Scientist: How does an antibody grip a site where exposed hydrophobic side chains lie among arginines, acidic groups and open stretches of backbone? That is the problem posed by the CRISPR-associated endoribonuclease Cas2 from Methanopyrus kandleri.

The target sequence is: MGVLGGPSPRLRLYVYDFKEPGGEAERRKLRELLESHGAFRLQYSTYALLAEPEVHARVLRRVVARVDFEEGDSLIVVPMCRRCLRVARWVDAEGVRGLRF

The starting antibody Fv is: VH: QVQLVQSGAEVKKPGSSVKVSCKASGYTFNDYAMSWVRQAPGQGLEYLGYIIAALGTTNYNEKFKGRVTITADKSTSTAYMELSSLRSEDTAVYYCARDTHVLSDTIVLDVWGQGTMVTVSS VL: DVVMTQSPLSLPVTLGQPASISCRSSQSLQNEYGITYLNWFQQRPGQSPRRLIYKVSSRLSGVPDRFSGSGSGTDFTLKISRVEAEDVGVYYCMQSLQNPPTFGQGTKLEIK

Folding the sequences together gives this model.
């Protein structure tokens, strides 16, 4: 039984920065929390999660409850609409490519 | 030490189905897509499709659409390819290959499984 | 689908001599940013394919420098400057500009 009448899943980026010393423990907590909800890593300190808005909200509540943010630490959560994703580009050694989802 | 280990050889009759497994290790399964490619004896390589387990999406070569189903089990880091309504021309070695990162749309195929021989004979 | 055509299909070569394999695509493999999506794979006897070259001329890590790729537009070449015994196998070009990716028929390289 799925969620009936709920909004469609949306991709959001979770971009974090934790300062040394001590940041490793908090990065690990955040990483594990994100992965337990099905997030996957785009690059160092950047995760993506495809989920309904309720799940994203729950993730943030759990971050507030479990992760300690000290001076200079941050988490930025960026919602990505389909139109935005259509024009997004991936640049690496293989070249300049679009995204698939 | 990225590895893709596939299930063993199969002999099938025309009209039946085959399901080949591909167990991944040495990397984070959800960070990459998985592609499938086949090679008939003495022939070249032919692309079948991919799955992005993290997003729950698949994409199939139109030549095989309707006969091929690609799935994945994230808990066991295993991808599956099922081909139905088998014909003698489906006799081939079937490979899984690690594709590129989940979101990149360019298919790379950088690590390959050992291959699974599927023989379709009456 | 983009058709990839290789020649020759069989290439006997003397150890230590150069080898050259041609690949032609039915349409340009260059995207709007000037990147050309042509790959070369090697399949040694009894083994799975191995990616050698991407973006026409970029060698993967661990690929010997005797392998080089060149070309543009629709015409591409893989060269081996001095063939060694370990180079025996089948070589495939592959385009990755358009889905599905498509392969050439393969060129079987053998030592005479």
């Amino acid at each position: 039984m799925g969620v009936l009448g709920g909004p469609s899943p949306r991709l959001r980026l979770y971009v974090y920065d934790f300062k040394e010393p001590g940041g490793e423990a908090e990065r690990r907590k955040l990483r594990e929390l994100l992965e337990s909800h099905g997030a996957f890593r785009l690059q160092y300190s950047t995760y993506a999660l495809l989920a309904e808005p309720e799940v994203h909200a729950r993730v943030l509540r759990r971050v507030v409850a479990r992760v300690d943010f000290e001076e200079g630490d941050s988490l930025i959560v960026v919602p990505m609409c389909r139109r935005c994703l259509r024009v997004a580009r991936w640049v690496d050694a293989e070249g300049v490519r679009g995204l698939r989802f | 030490q990225v590895q893709l280990v596939q299930s063993g050889a199969e002999v099938k009759k025309p009209g039946s189905s085959v399901k080949v497994s591909c167990k991944a290790s040495g990397y984070t399964f959800n960070d990459y897509a998985m592609s499938w490619v086949r090679q008939a004896p003495g022939q070249g390589l032919e692309y079948l499709g991919y799955i992005i387990a993290a997003l729950g999406t698949t994409n199939y070569n139109e030549k095989f659409k309707g006969r091929v189903t690609i799935t994945a089990d994230k808990s066991t880091s295993t991808a599956y390819m099922e081909l139905s309504s088998l014909r003698s021309e489906d006799t081939a070695v079937y490979y899984c290959a690690r594709d590129t990162h989940v979101l990149s749309d360019t298919i790379v195929l950088d690590v390959w499984g050992q291959g699974t021989m599927v023989t379709v004979s009456s | 689908d983009v058709v990839m055509t290789q020649s020759p299909l069989s290439l006997p070569v003397t150890l230590g001599q150069p080898a050259s394999i041609s690949c032609r695509s039915s349409q340009s493999l260059q995207n709007e940013y000037g990147i050309t999506y042509l790959n070369w794979f090697q399949q040694r006897p009894g083994q799975s394919p191995r990616r050698l070259i991407y973006k026409v001329s970029s060698r993967l890590s661990g690929v010997p420098d005797r392998f080089s790729g060149s070309g543009s537009g629709t015409d591409f070449t893989l060269k081996i400057s001095r063939v060694e015994a370990e180079d025996v196998g089948v070589y495939y070009c592959m385009q990755s500009l358009q889905n599905p990716p498509t392969f050439g028929q393969g060129t079987k390289l053998e030592i005479k």

Colleague: Every structure and every change in binding here is a prediction, with no measurement behind it. Numbering runs sequentially along each chain. Initially, VH CDR3 lies along target Arg97 to Arg100 and touches target Phe40, Leu42 and Trp90, while VL meets the region around target Glu94 and Val96. Each step modifies the best design so far, the incumbent, and is compared with it.

Scientist: What does VH Asp31 to Tyr, in CDR1, do?

Colleague: It is predicted to impair binding. Aspartate hydrogen-bonds to the backbone of target Arg41. A bulky ring may suit that spot poorly, but the variant cannot be placed reliably, so the cause is uncertain. The starting design stays.

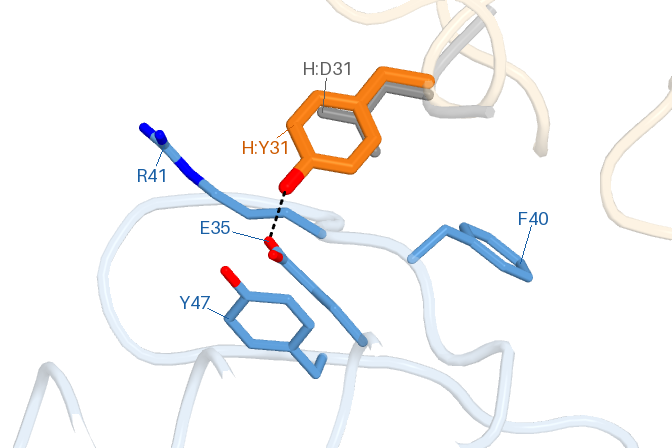
VH Asp31 to Tyr, with the old side chain gray, the new one orange, and target Glu35, Phe40, Arg41 and Tyr47 blue. Only one of the repeated predictions is pictured each time, with dashes for its possible hydrogen bonds; a bond that most other predictions lack is treated as absent in the text.

Scientist: What about VH Asn30 to Trp, Asp105 to Met and Ile107 to Leu together?

Colleague: The combination is predicted to improve binding and becomes the incumbent. In CDR1, VH Asn30 only grazes target Phe40, whereas tryptophan hydrogen-bonds to the backbone of target Gly38. In CDR3, VH Met105 keeps the backbone pairing with target Gly98, gives up aspartate's additional bond there, and packs against target Arg97 instead of Arg100. VH Leu107 has no lasting contact. Nearby, VH Leu103 gains packing against target Trp90 and Leu99. Better nonpolar coverage may help, but no single substitution can take the credit.

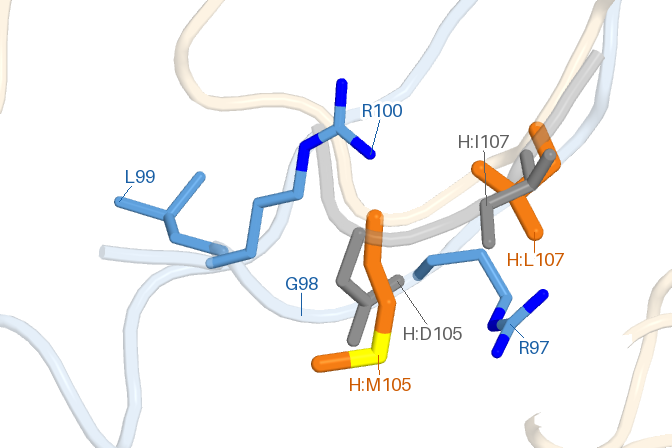
VH Asp105 to Met and Ile107 to Leu, beside target Arg97, Gly98, Leu99 and Arg100.

Scientist: And VL Asn31 to Val, in CDR1?

Colleague: That is predicted to impair binding, so it is dropped. Asparagine hydrogen-bonds to the backbone of target Val96, while valine makes no stable contact. VH Met105 also loses its pairing with target Gly98. Rather than one missing bond being decisive, the branched valine may unsettle neighbouring loops.

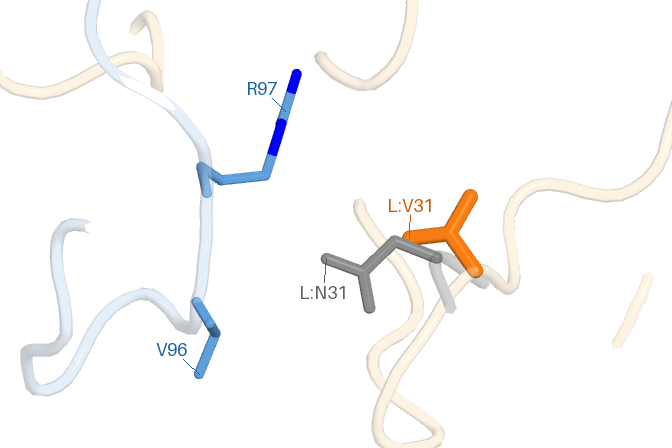
VL Asn31 to Val, near target Val96 and Arg97.

Scientist: How do VH Ala33 to Trp, Ala54 to Arg and Ser104 to Trp fare, one in each CDR?

Colleague: They are predicted to impair binding greatly, and the incumbent stands. VH Ala33 brushes target Arg100, VH Ala54 rests against target Phe40, and VH Ser104 touches target Trp90 while its backbone bonds to target Arg100. Enlarging all three may crowd the interface, though there is no dependable model of the variant to show it.

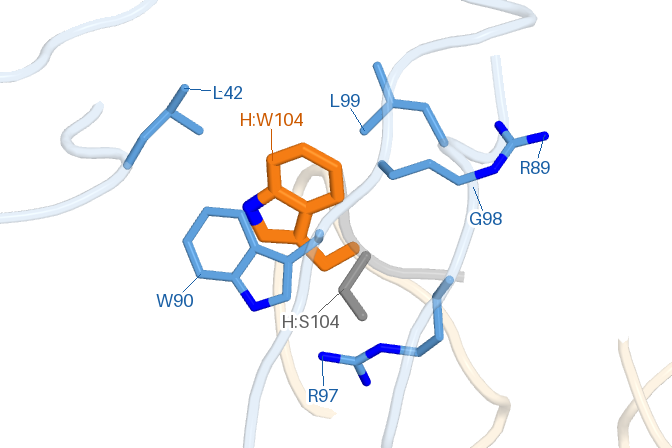
VH Ser104 to Trp, among target Leu42, Arg89, Trp90 and Arg97.

Scientist: Take VH Thr57 to Ile in CDR2, with VH Val108 to His and VL Leu97 to Ile in the CDR3 loops.

Colleague: This step is predicted to impair binding and is not kept. The VH positions still touch target Phe101 and Glu94, respectively, but VL position 97 loses its backbone hydrogen bond to target Arg97. Packing also disappears between VH Leu55 and target Phe101, and between VH Leu103 and target Leu99. New bonds to target Arg97 from elsewhere apparently do not compensate.

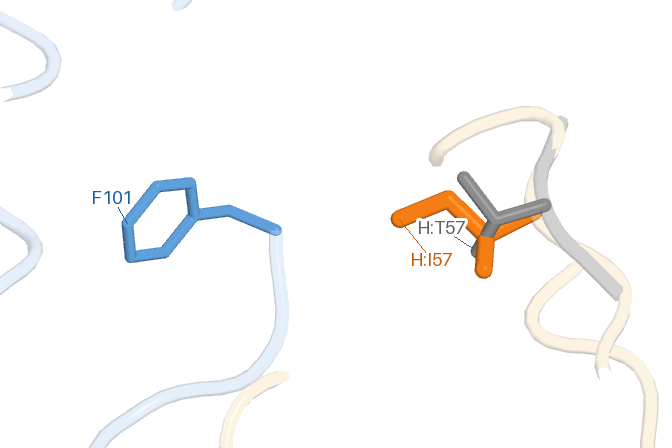
VH Thr57 to Ile, next to target Phe101.

Scientist: What happens with VH Leu103 to Met, in CDR3?

Colleague: Predicted binding is essentially unchanged, so leucine stays. Both residues pair with the backbone of target Arg100 and contact target Phe40, Leu42 and Leu99. Methionine trades target Trp90 for Leu11, suggesting that this hydrophobic patch accepts a flexible nonpolar chain of similar size.

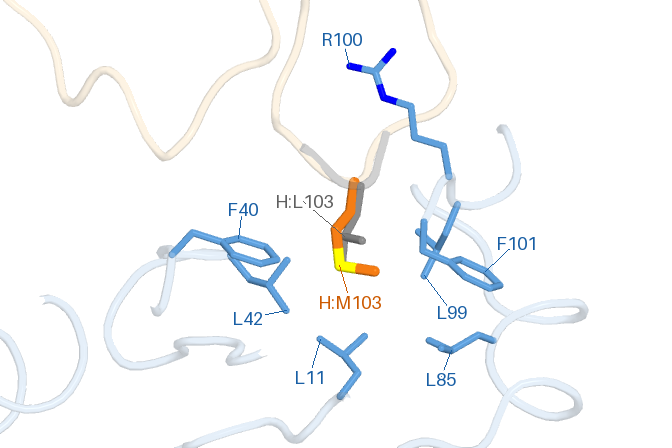
VH Leu103 to Met, among target Leu11, Phe40, Leu42, Leu99 and Arg100.

Scientist: And VL Tyr33 to Phe, in CDR1?

Colleague: It is predicted to leave binding about the same, and tyrosine is retained. Removing the hydroxyl removes a hydrogen bond to target Arg89, but the ring still lies against target Arg89 and Val96. That bond seems to add little, perhaps because water can replace it.

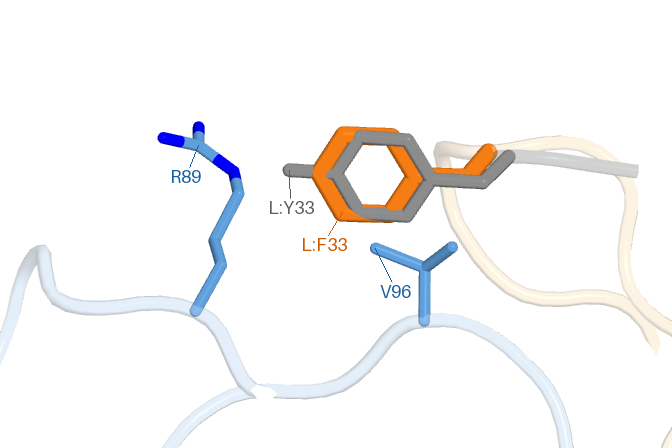
VL Tyr33 to Phe, beside target Arg89 and Val96.

Scientist: Suppose VL Glu32 to Gln and Tyr33 to Met come with the framework substitution VL Tyr54 to His.

Colleague: Together they are predicted to impair binding severely, and none is kept. In the incumbent, VL Glu32 skims target Arg89, VL Tyr33 covers target Arg89 and Val96, and VL Tyr54 meets target Glu94. Losing both tyrosines and a negative charge near an arginine could be costly, but the new arrangement is too uncertain to assign blame.

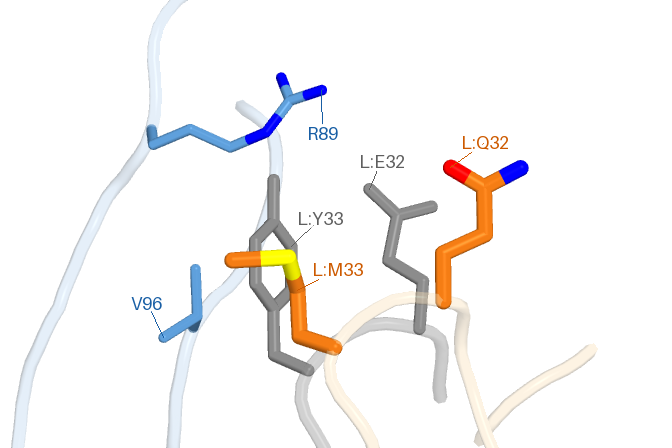
VL Tyr33 to Met and Glu32 to Gln, near target Arg89 and Val96.

Scientist: What does VH Leu103 to His do?

Colleague: Histidine is predicted to impair binding sharply, so leucine remains. No trustworthy placement emerges. Since leucine sits among target Phe40, Leu42, Trp90 and Leu99, and methionine is tolerated, a rigid polar ring probably fits these greasy surroundings badly.

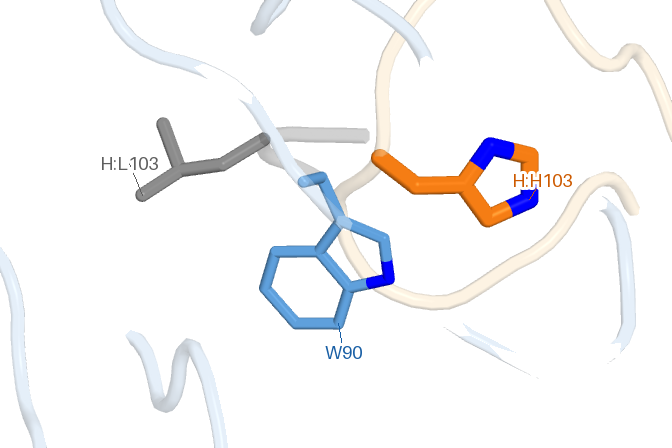
VH Leu103 to His near target Trp90, with the old binder laid onto the new pose.

Scientist: And VH Met105 to Gln?

Colleague: This is predicted to improve binding slightly, and glutamine joins the incumbent. It keeps the packing against target Arg97 and Gly98 and the backbone pairing, loses contact with target Leu99, and adds a hydrogen bond to the target Gly98 backbone. Its modest advantage may come from combining methionine's reach with a polar tip.

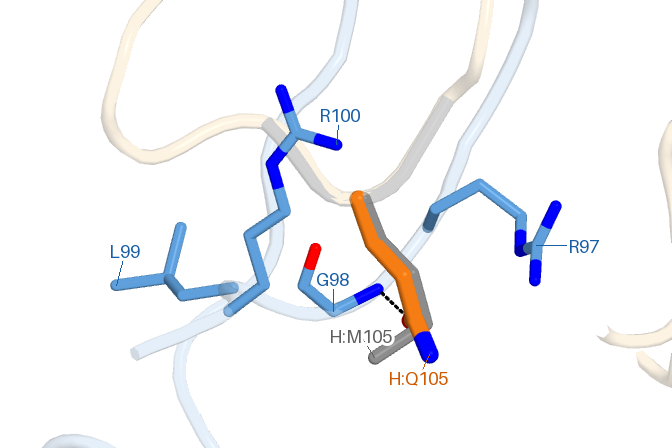
VH Met105 to Gln, alongside target Arg97, Gly98, Leu99 and Arg100.

Scientist: How about VL Ile35 to Lys, in CDR1?

Colleague: Little change in binding is predicted, so isoleucine stays. It sits against target Gly95, whereas lysine only brushes target Gly95 and Val96. Meanwhile VH His101 leaves target Phe40, Arg41 and Leu42 and bonds to target Asp92. The gains and losses may cancel.

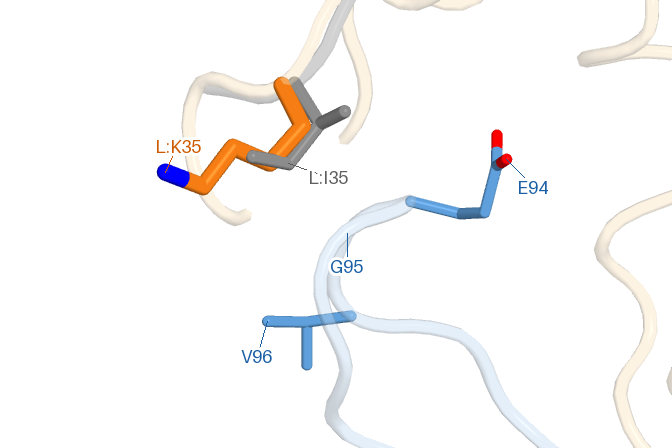
VL Ile35 to Lys, near target Glu94, Gly95 and Val96.

Scientist: What comes of VL Asn31 to Trp?

Colleague: It is predicted to improve binding and is carried forward. The bond to the target Val96 backbone disappears, as with valine, and tryptophan merely grazes target Arg97, so local contacts do not explain the gain. Elsewhere, the backbones of VH His101 and Val102 gain hydrogen bonds to target Arg100, which may contribute. VH His101 also switches to target Asp92, but that switch accompanies the previous step without net benefit.

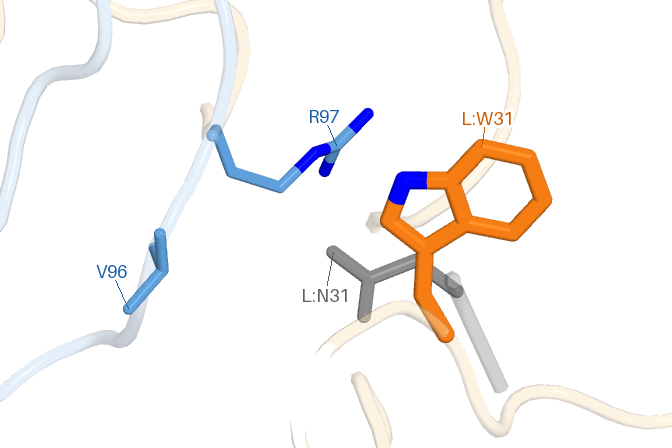
VL Asn31 to Trp, beside target Val96 and Arg97.

Scientist: Consider VH Leu103 to Ile and Ser104 to Val, with VL Tyr33 to Leu.

Colleague: That set is predicted to impair binding greatly and is discarded. Both VH positions keep their backbone bonds to target Arg100. Isoleucine, however, exchanges target Phe40 for Leu99, and valine adds contact with target Arg97. VL Leu33 scarcely reaches target Val96, which tyrosine covers. VH Ala54 also loses target Phe40, and VH Asp31 loses target Arg41. Branching close to the backbone may distort VH CDR3, though the lost VL ring could matter as much.

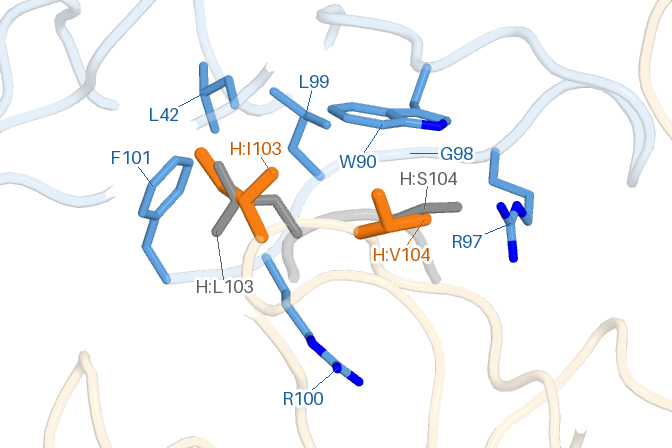
VH Leu103 to Ile and Ser104 to Val, among target Leu42, Trp90, Arg97, Leu99, Arg100 and Phe101.

Scientist: What if VH Ser104 to Val comes with VH Gln105 to Glu and, in CDR1, VL Tyr37 to His?

Colleague: These too are predicted to impair binding severely, leaving the incumbent in place. Valine again adds target Arg97, while glutamate stops packing against target Arg97 and Arg100 and lacks the bond that glutamine now makes to the target Leu99 backbone. VL His37 keeps the bond to target Val96 but loses target Gly95. VH Val104 appears in both setbacks, which makes it suspect, but it is never tried alone.

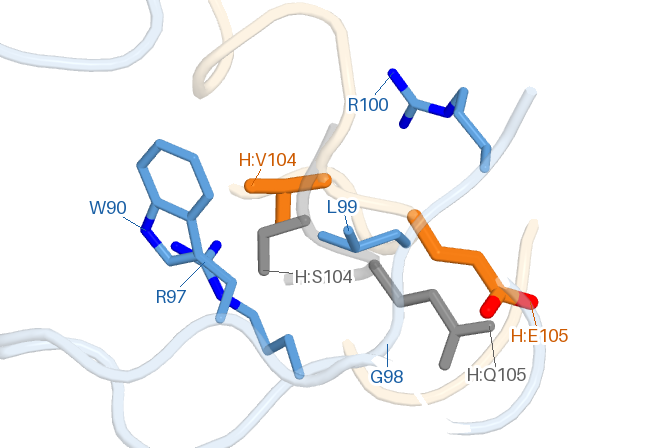
VH Gln105 to Glu and Ser104 to Val, near target Trp90 and Arg97 through Arg100.

Scientist: And VH Gln105 to Thr?

Colleague: Threonine is predicted to impair binding, so glutamine stays. Threonine still pairs with target Gly98, but loses the packing against target Arg97 and the bond to target Leu99. VH His101 also loses its bonds to target Asp92 and Arg100. Polarity alone seems insufficient, and the shorter chain may lack the necessary reach.

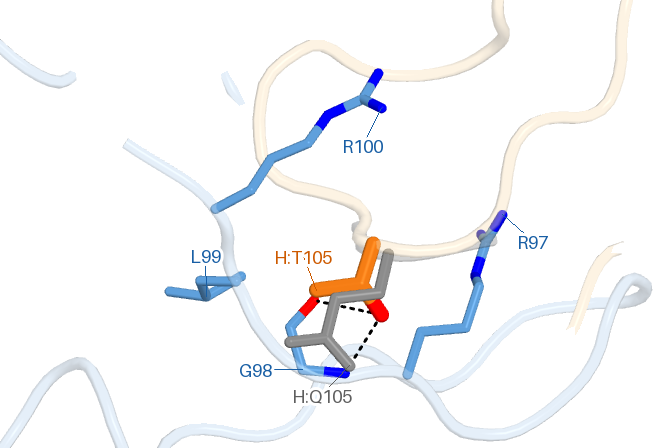
VH Gln105 to Thr, alongside target Arg97, Gly98, Leu99 and Arg100.

Scientist: Which design is best overall?

Colleague: The one carrying VH Trp30, Gln105 and Leu107 with VL Trp31. Together these are predicted to improve binding greatly over the start, with moderate confidence in the modelled interface.

Its sequence is: VH: QVQLVQSGAEVKKPGSSVKVSCKASGYTFWDYAMSWVRQAPGQGLEYLGYIIAALGTTNYNEKFKGRVTITADKSTSTAYMELSSLRSEDTAVYYCARDTHVLSQTLVLDVWGQGTMVTVSS VL: DVVMTQSPLSLPVTLGQPASISCRSSQSLQWEYGITYLNWFQQRPGQSPRRLIYKVSSRLSGVPDRFSGSGSGTDFTLKISRVEAEDVGVYYCMQSLQNPPTFGQGTKLEIK

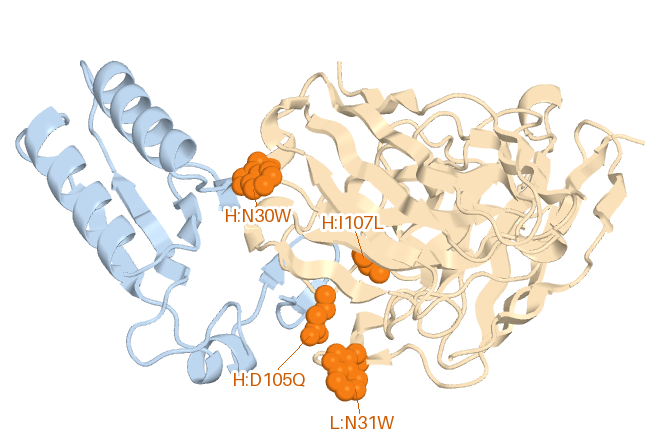
The whole final complex, with the target pale blue, the binder pale orange, and side chains that differ from the start as orange spheres.

Scientist: So what does this target want from a binder?

Colleague: The predictions favor a VH CDR3 whose backbone bonds to target Gly98 and Arg100. They prefer leucine or methionine at VH 103 against the hydrophobic patch, and a long, uncharged chain at VH 105 that reaches target Arg97, with glutamine narrowly ahead. Salt bridges from VH Asp99 to target Arg100 and VL Arg51 to target Glu94 persist, though neither is tested.

Around that core, they favor aspartate over tyrosine at VH 31 and tryptophan at VL 31, and accept either tyrosine or phenylalanine at VL 33. They argue against histidine at VH 103, threonine at VH 105 and valine at VL 31. More tentatively, since the evidence comes from combined substitutions, they favor keeping VH 33, 54 and 104 small and preserving the VL aromatic rings that face target Glu94 to Arg97.